The binder, an antibody Fv, covered a largely helical surface of a CsbD family protein from Chloroflexota, together with neighbouring loop residues. This surface mixed aromatic rings with charged and polar side chains. All structures and binding outcomes described here were computed, and none was measured.

Target sequence: MADHSLRDRIQGDWKQLSGSVHHEWSKLTRDDVGQIKGNVEILAGKIQERYSVTEAEASKQIEQWISTFQAYKAKQTNSDPSSES

Starting design: VH: DVQLQESGPSLVKPSQTLSLTCSVTGDSVKNHGWSWIRKFPGNRLEYMGYVARLGEPVYNPSLKSRISITRDTSKNQYYLDLNSVTTEDTATYYCANHFGEYWGQGTLVTVSA VL: DIVLTQSPATLSVTPGNSVSLSCRASQSDDDSLHWYQQKSHESPRLLIKAADTRASGIPSRFSGSGSGTDFTLSINSVETEDFGMYFCQQLYGGVLTFGGGTKLEIK

Structure prediction before any mutation:
């Protein structure tokens, strides 16, 4: 994976993503979510801690989550007025 | 195309358990979190709860003692069980993904003696 | 508990005019507010994510703003297809809450 790309995607969209973190990982506490601040390494660390999973598994879950979000975002950016009608 | 479809009874008697199924096509149920939402007569929406990507359910506190949300990844379905229903549980029930992009059509469930 | 109070309950507008719909949260939150549209006999449709970001396929006449406890959905140049119910929804501590809704109707 291009670490640069994943970090940029999370940081760039954090305002939209932060509201759904608890939905994806319900064991992350309110304080946990507040500490992430768009930092993918902190998110991965919290997942490892709360779910007792490896870094590789946490990263896999994060990539899957962000890929789903980027598919969403790609649909939005490729939409035109005729698609909206 | 991702599609969601609710199924289950349209009439349930008071004190029984309301059980609904959401069938998902076009994506795997294990890849996302999934919600149950209901619309009461008079256009009020209530978020009932969700099952997270890892399978953990989270419930609206107002329903916590009565609600169960589960999933079956082999059937690509997830489920709502609402115990001890009353006429106040009469509503249109929707399944949806966590971003609200995909919704089922909704199914009206009437609770009546 | 978060309570989302939407106002007005009903808003009458002539197509072509602009409107603003209000959603007030009972507690300060982290800007995880979403807006939905629901027309008669349809499922809800996501309009705005995270207070200010249009969902995929949503016309640019819809916009969202606000933070903290006060949020606004703006519709510039209302079209006849826009009439229906509008709901705000908020993520807070893993509990999702809907506002009571605003009915947008033809004047």
């Amino acid at each position: 994976m291009a670490d640069h790309s994943l970090r940029d995607r999370i940081q760039g969209d954090w305002k939209q993503l932060s509201g759904s973190v608890h939905h994806e990982w319900s064991k992350l506490t309110r304080d946990d979510v507040g500490q992430i601040k768009g930092n993918v390494e902190i998110l991965a660390g919290k997942i490892q801690e709360r779910y007792s999973v490896t870094e590789a598994e946490a990263s896999k879950q994060i990539e899957q989550w962000i890929s789903t979000f980027q598919a969403y975002k790609a649909k939005q950016t490729n939409s035109d007025p005729s698609s909206e009608s | 195309d991702v599609q969601l479809q609710e199924s289950g009874p349209s009439l349930v008697k008071p004190s029984q358990t309301l059980s609904l199924t959401c069938s998902v096509t076009g994506d795997s149920v294990k890849n996302h979190g999934w919600s149950w939402i209901r619309k009461f007569p008079g256009n009020r929406l209530e978020y009932m709860g969700y099952v997270a990507r890892l399978g953990e359910p989270v419930y609206n506190p107002s329903l916590k003692s009565r609600i169960s949300i589960t999933r079956d990844t082999s059937k690509n379905q997830y489920y709502l069980d609402l115990n001890s229903v009353t006429t106040e549980d009469t509503a249109t029930y929707y399944c949806a993904n966590h971003f609200g992009e995909y919704w089922g059509q909704g199914t009206l469930v009437t609770v009546s003696a | 508990d978060i309570v989302l109070t939407q106002s007005p309950a009903t808003l009458s507008v002539t197509p072509g005019n602009s409107v603003s719909l209000s959603c007030r949260a009972s507690q300060s939150d982290d800007d995880s507010l979403h807006w939905y549209q629901q027309k008669s006999h349809e499922s809800p449709r996501l309009l705005i994510k995270a207070a200010d970001t249009r969902a995929s396929g949503i016309p640019s006449r819809f916009s969202g703003s606000g933070s903290g406890t006060d949020f606004t959905l703006s519709i510039n140049s209302v079209e006849t297809e826009d009439f229906g119910m509008y709901f705000c929804q908020q993520l807070y501590g893993g509990v999702l809450t809907f506002g009571g809704g605003t009915k947008l109707e033809i004047k």

Residues were numbered sequentially along each chain, without an antibody numbering scheme. HC and LC mark the binder's heavy and light chains, and residues without a prefix belong to the target. Each variant was made from, and compared with, the best design up to that point, called the template.

The first variant combined HC His98Glu with LC Ser32Asp. The histidine, in CDR-H3, had rested against Ser20 and His23, while the CDR-L1 serine grazed Gly19. Predicted affinity rose, and this became the template. LC Asp32 still only grazed Gly19, HC Arg53 gained contact with Gln64, and HC Glu98 lay near the like-charged Glu24. These contacts did not readily explain the gain, and neither mutation could be credited alone.

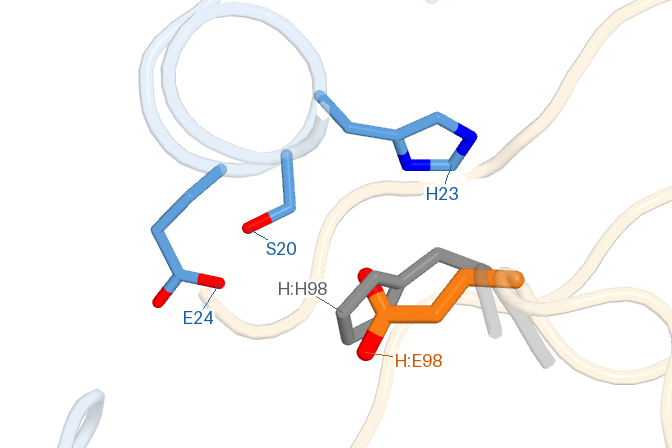
HC His98Glu beside Ser20, His23 and Glu24, with the old side chain gray, the new one orange and target residues blue. These views use one predicted model apiece and draw its polar contacts as dashes; only those that persist from model to model count as bonds in the text.

HC Arg53Tyr was paired with LC Leu96Glu. The CDR-H2 arginine had formed a salt bridge with Glu24, hydrogen-bonded to the Gln61 backbone and lain against Gln64; the leucine had no stable target contact. The variant came out behind in the prediction and could not be placed reliably. Losing the charge pair was a plausible cause.

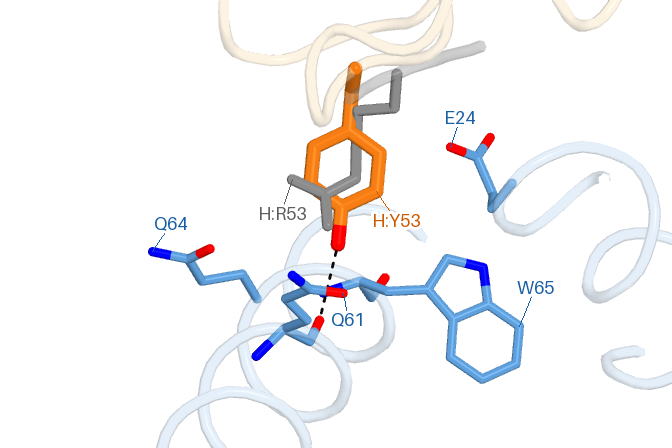
HC Arg53Tyr with Glu24, Gln61, Gln64 and Trp65.

HC Phe99His and LC Asp52Phe altered a CDR-H3 ring nestled against Phe69 and Tyr72 and a CDR-L2 carboxylate paired with Lys15. Predicted binding was weaker, with no dependable binding geometry. Either the more polar ring or the forfeited salt bridge might have been responsible.

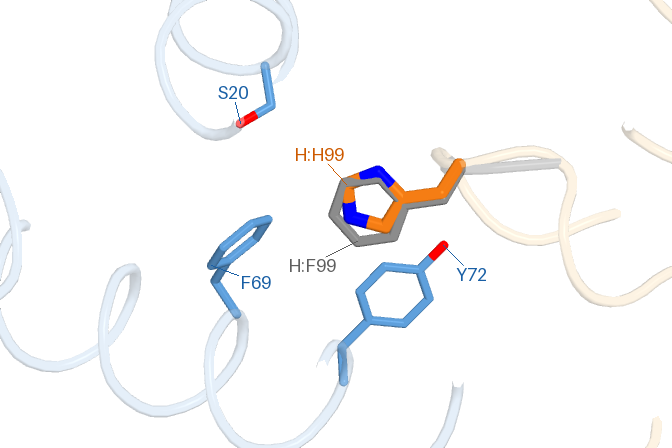
HC Phe99His with Ser20, Phe69 and Tyr72.

The same aromatic contact was changed by HC Phe99Val, alongside LC Ala50Trp at a CDR-L2 position that brushed Lys15. The result was a predicted loss, and the complex was poorly defined. Valine may have covered too little of the target's rings, or tryptophan may have crowded its neighbours.

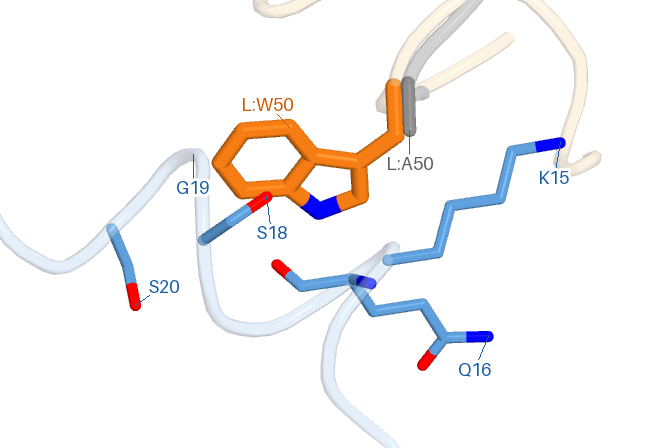
LC Ala50Trp, overlaid on the earlier design's pose, near Lys15, Gln16 and Gly19.

HC Glu56Asp shortened a CDR-H2 side chain hydrogen-bonded to Ser26 and Tyr51, while HC Glu98Asn removed the charge near Glu24. Predicted affinity fell, leaving the binder's position uncertain. Aspartate perhaps could not reach the two hydroxyls, and any relief of repulsion did not rescue the pair.

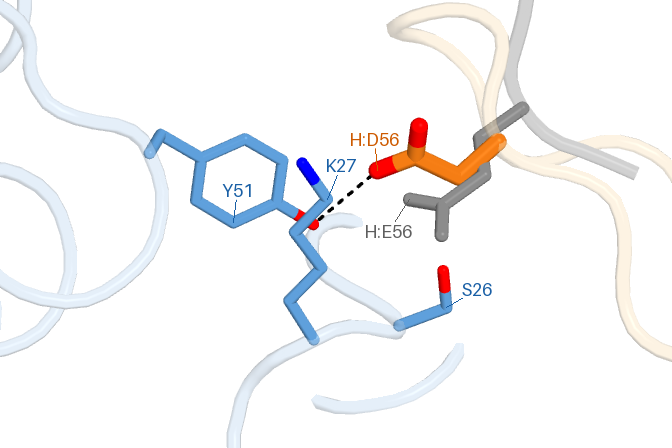
HC Glu56Asp with Ser26, Lys27 and Tyr51.

HC Glu101Pro, made alone, replaced a CDR-H3 glutamate that leaned on Tyr72 and hydrogen-bonded to Gln76. The predicted effect was strongly negative, and no reliable complex emerged. Proline offers no side-chain hydrogen bonds and restricts the backbone, so it may have disturbed both the contact and the loop.

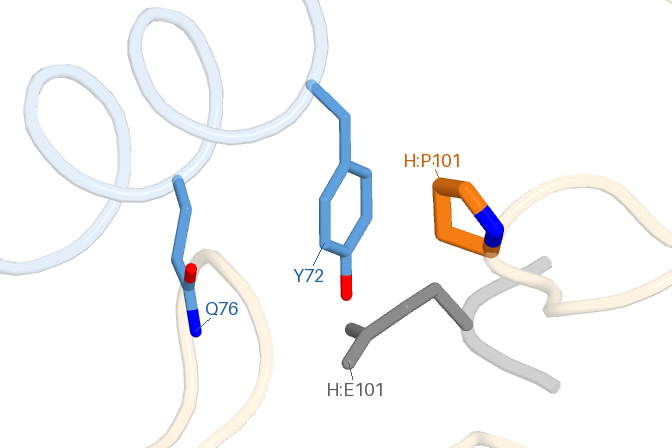
HC Glu101Pro with Tyr72 and Gln76.

HC Glu101Asp shortened that same partner of Tyr72 and Gln76 by one methylene. It came out ahead in the prediction and became the template. The aspartate hydrogen-bonded to both residues while still resting on the Tyr72 ring, and the close approach of HC Glu98 to Glu24 disappeared in this model. The shorter side chain probably positioned its carboxylate better between the two donors.

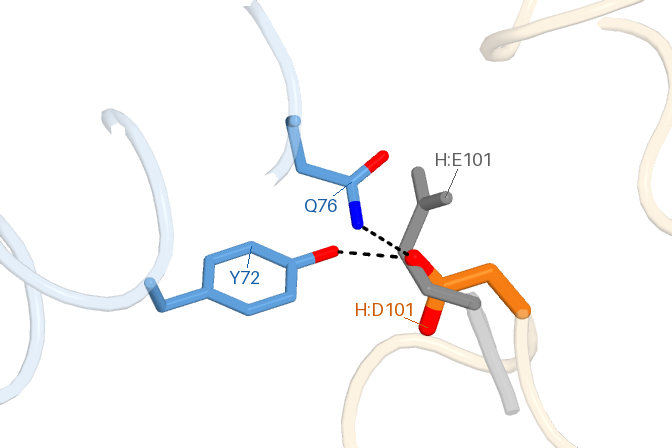
HC Glu101Asp with Tyr72 and Gln76.

LC Tyr92Phe removed the hydroxyl from a CDR-L3 ring lying against Arg30. Predicted affinity was essentially unchanged, so the tyrosine stayed. Phenylalanine kept the contact, suggesting that the hydroxyl added little to an aromatic face suited to arginine's flat, cationic end.

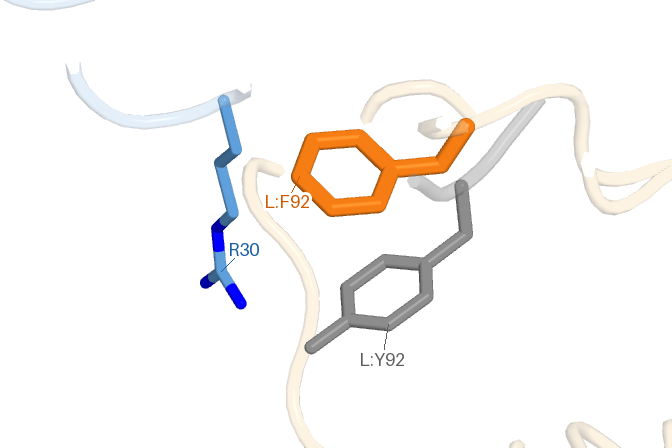
LC Tyr92Phe with Arg30.

HC Asp101Phe put a ring in place of the carboxylate bonded to Tyr72 and Gln76. A large predicted loss followed. The ring touched Tyr72, and HC Phe99 gained contact with Ser20, but the hydrogen bonds were gone. Taken with the proline and aspartate variants, this implied that the site rewarded polar bonding over nonpolar bulk.

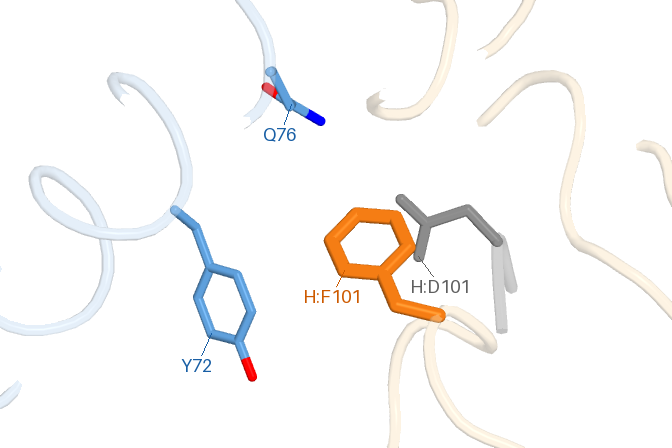
HC Asp101Phe with Tyr72 and Gln76.

HC Asp27Lys in CDR-H1 and LC Gly94Asn in CDR-L3 changed residues in marginal contact with Lys75 and His22, respectively. Predicted binding was much weaker. The lysine made no lasting contact, the asparagine only skimmed His22, and HC Glu98 again approached Glu24. Such small contact changes hardly explained the loss, although charge reversal near Lys75 or the loss of glycine's backbone freedom may have contributed.

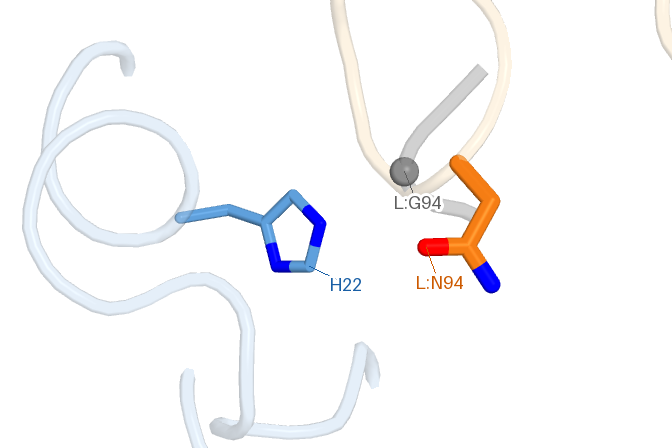
LC Gly94Asn with His22.

HC Asn97Leu and HC Phe99Leu were introduced together in CDR-H3, where the asparagine had brushed Tyr72 and the phenylalanine had met Phe69 and Tyr72. The variant came out far behind in the prediction, without a trustworthy pose. Leucine may have matched the target's rings poorly, or losing the asparagine may have unsettled the loop.

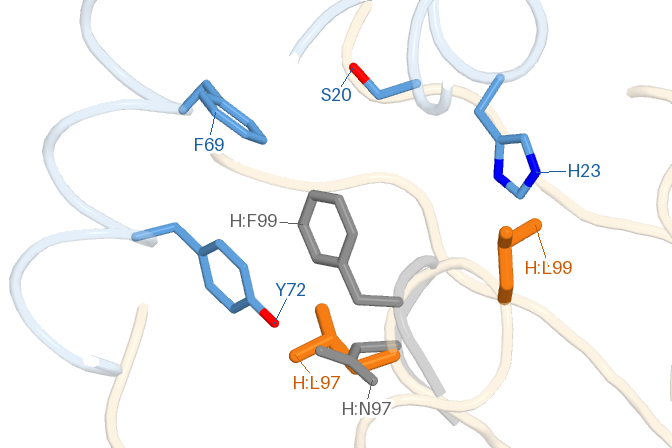
HC Phe99Leu and HC Asn97Leu, overlaid on the earlier design's pose, with Ser20, His23, Phe69 and Tyr72.

HC Phe99Val returned with LC Tyr92Gln, replacing the ring against Phe69 and Tyr72 and the ring against Arg30. Predicted affinity fell sharply. The valine retained only Tyr72, and the glutamine scarcely reached Arg30. New contacts from LC Ser56 and LC Gly57 to Asp80 apparently could not offset the reduced aromatic coverage.

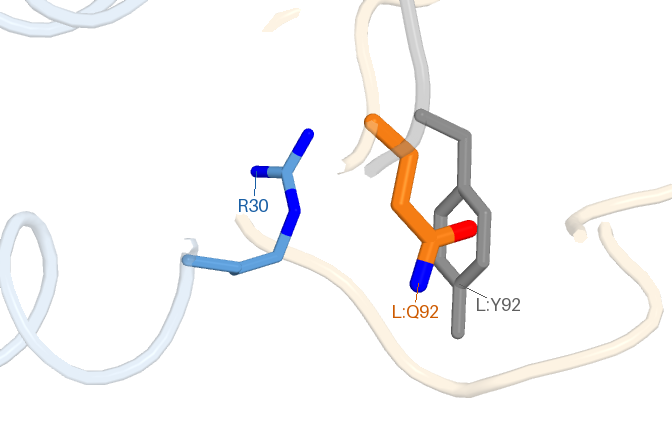
LC Tyr92Gln with Arg30.

HC Tyr102Ser and LC Ser56Asn altered CDR-H3 and CDR-L2 residues that lightly touched Gln76 and, for the serine, Asp80. The predicted effect was neutral, and the template stood. HC Ser102 lost contact, whereas LC Asn56 hydrogen-bonded to the Gln76 backbone and settled against Gln76 and Asp80. The changes may have cancelled, or this edge may have mattered little.

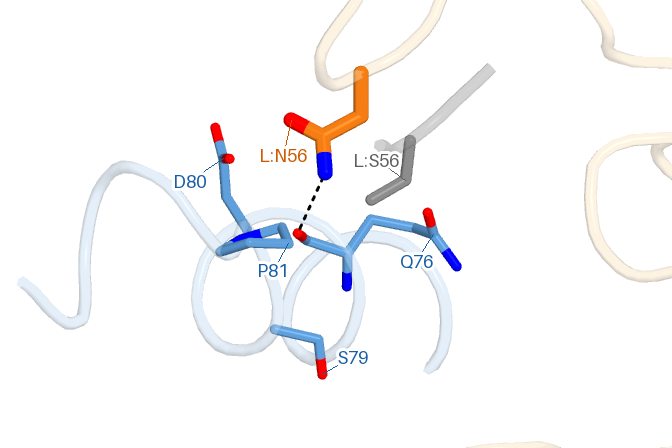
LC Ser56Asn with Gln76, Ser79, Asp80 and Pro81.

HC Leu54Asn accompanied LC Gly93Leu. The CDR-H2 leucine had rested on Gln61, and the CDR-L3 glycine had grazed Arg30. The pair gave a predicted loss. HC Asn54 sat loosely among Glu24, Trp25, Tyr51 and Gln61, although LC Leu93 lay against Arg30 and made a backbone hydrogen bond to His22, and HC Arg53 bonded to Thr68. A polar amide possibly suited the partly aromatic site less well than leucine.

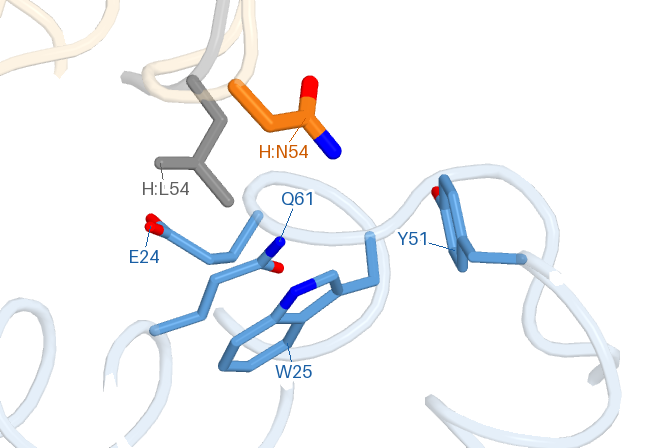
HC Leu54Asn with Glu24, Trp25, Tyr51 and Gln61.

HC Arg53His and LC Tyr92Arg replaced the salt-bridge partner of Glu24 and the ring beside Arg30. The predicted effect was markedly negative. The histidine hydrogen-bonded to Glu24 through its backbone and to Thr68, but formed no salt bridge, while LC Arg92 brought positive charge close to Arg30. Repulsion probably compounded the lost attraction.

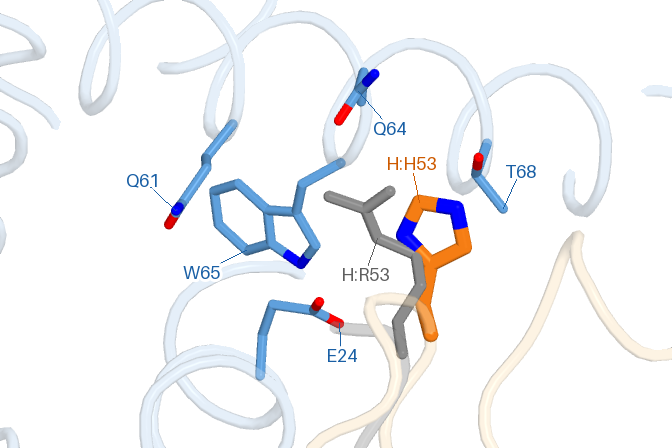
HC Arg53His with Glu24, Gln61, Gln64, Trp65 and Thr68.

HC Arg53Phe and HC Leu54Ile changed adjacent residues, one engaging Glu24, Gln61 and Gln64, the other Gln61. The variant came out level in the prediction and was not retained. Phenylalanine spread across Glu24, Trp25, Gln61, Gln64 and Trp65, and isoleucine reached Trp25 and Tyr51 as well as Gln61. Broader nonpolar contact may have compensated for the missing salt bridge.

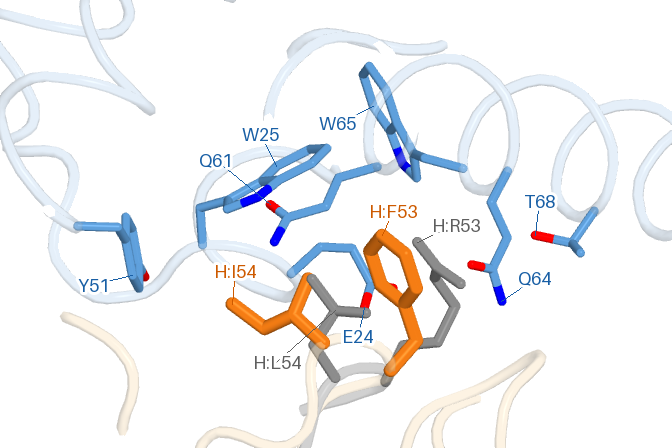
HC Arg53Phe and HC Leu54Ile with Glu24, Trp25, Tyr51, Gln61, Gln64 and Trp65.

HC Leu54Ile, at the Gln61 contact, was then combined with LC Ser28Leu, at a CDR-L1 position with no persistent target contact. Predicted binding was stronger, and the variant became the template. Isoleucine again met Trp25, Tyr51 and Gln61, while the LC Leu28 backbone hydrogen-bonded to Arg30. HC Arg53 added a hydrogen bond to Gln64, and HC Tyr50 switched its bond from the His22 backbone to that of His23, though HC Phe99 lost Phe69. Fuller packing with the salt bridge intact was a likely explanation, but neither mutation was tested alone.

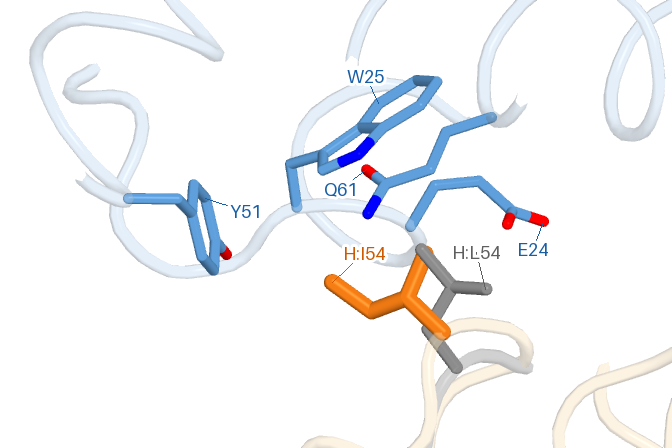
HC Leu54Ile with Glu24, Trp25, Tyr51 and Gln61.

HC Arg53Tyr and HC Ile54Ser exchanged the arginine engaging Glu24, Gln61, Gln64 and Trp65 and the isoleucine against Trp25, Tyr51 and Gln61. Predicted affinity fell steeply, and the binding geometry became uncertain. The pair probably gave up the salt bridge without the nonpolar contact needed to compensate.

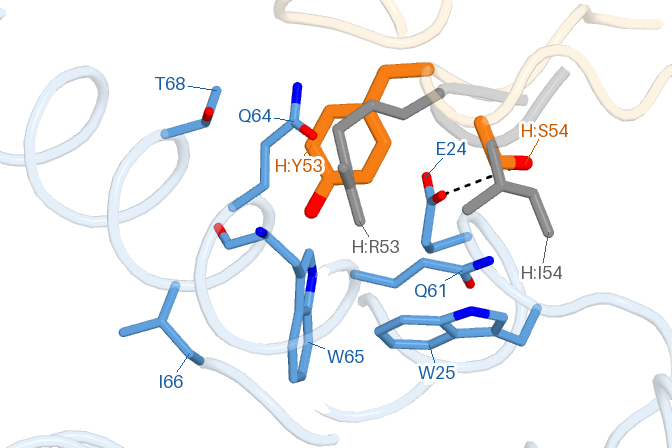
HC Arg53Tyr and HC Ile54Ser with Glu24, Trp25, Gln61, Gln64 and Trp65.

The best design overall carried HC Leu54Ile, HC His98Glu, HC Glu101Asp, LC Ser28Leu and LC Ser32Asp. It came out far ahead of the start in the prediction, although its modelled interface was only moderately certain.

Final design: VH: DVQLQESGPSLVKPSQTLSLTCSVTGDSVKNHGWSWIRKFPGNRLEYMGYVARIGEPVYNPSLKSRISITRDTSKNQYYLDLNSVTTEDTATYYCANEFGDYWGQGTLVTVSA VL: DIVLTQSPATLSVTPGNSVSLSCRASQLDDDDLHWYQQKSHESPRLLIKAADTRASGIPSRFSGSGSGTDFTLSINSVETEDFGMYFCQQLYGGVLTFGGGTKLEIK

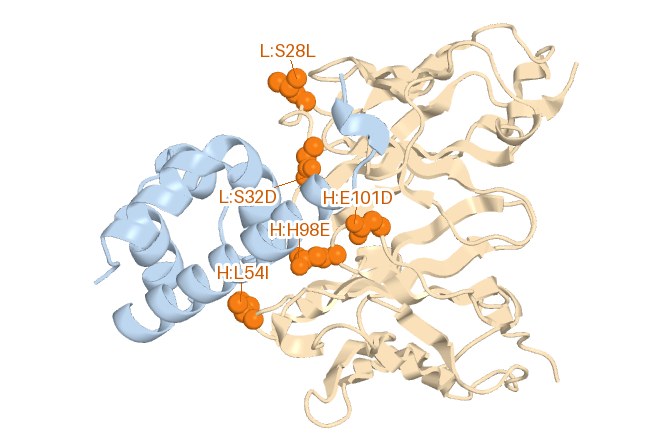
The whole final complex, with the target pale blue, the binder pale orange and side chains that differ from the start as orange spheres.

The clearest preference in the predictions, supported by single mutations, was for a short carboxylate at HC 101, bonding to Tyr72 and Gln76. Paired mutations further favored phenylalanine at HC 99 against Tyr72, a branched nonpolar residue at HC 54 against Trp25 and Tyr51, and glutamate at HC 56 reaching Ser26 and Tyr51. Arginine suited HC 53 beside Glu24, though phenylalanine was tolerated alongside HC Ile54. Arg30 accepted tyrosine or phenylalanine at LC 92 and, in the final model, formed a salt bridge with LC Asp30. HC Glu98 remained near Glu24, and its own contribution was unresolved. The predictions argued against proline or phenylalanine at HC 101 and, less directly, against small polar residues at HC 54, replacing HC Phe99, and placing positive charge beside Arg30.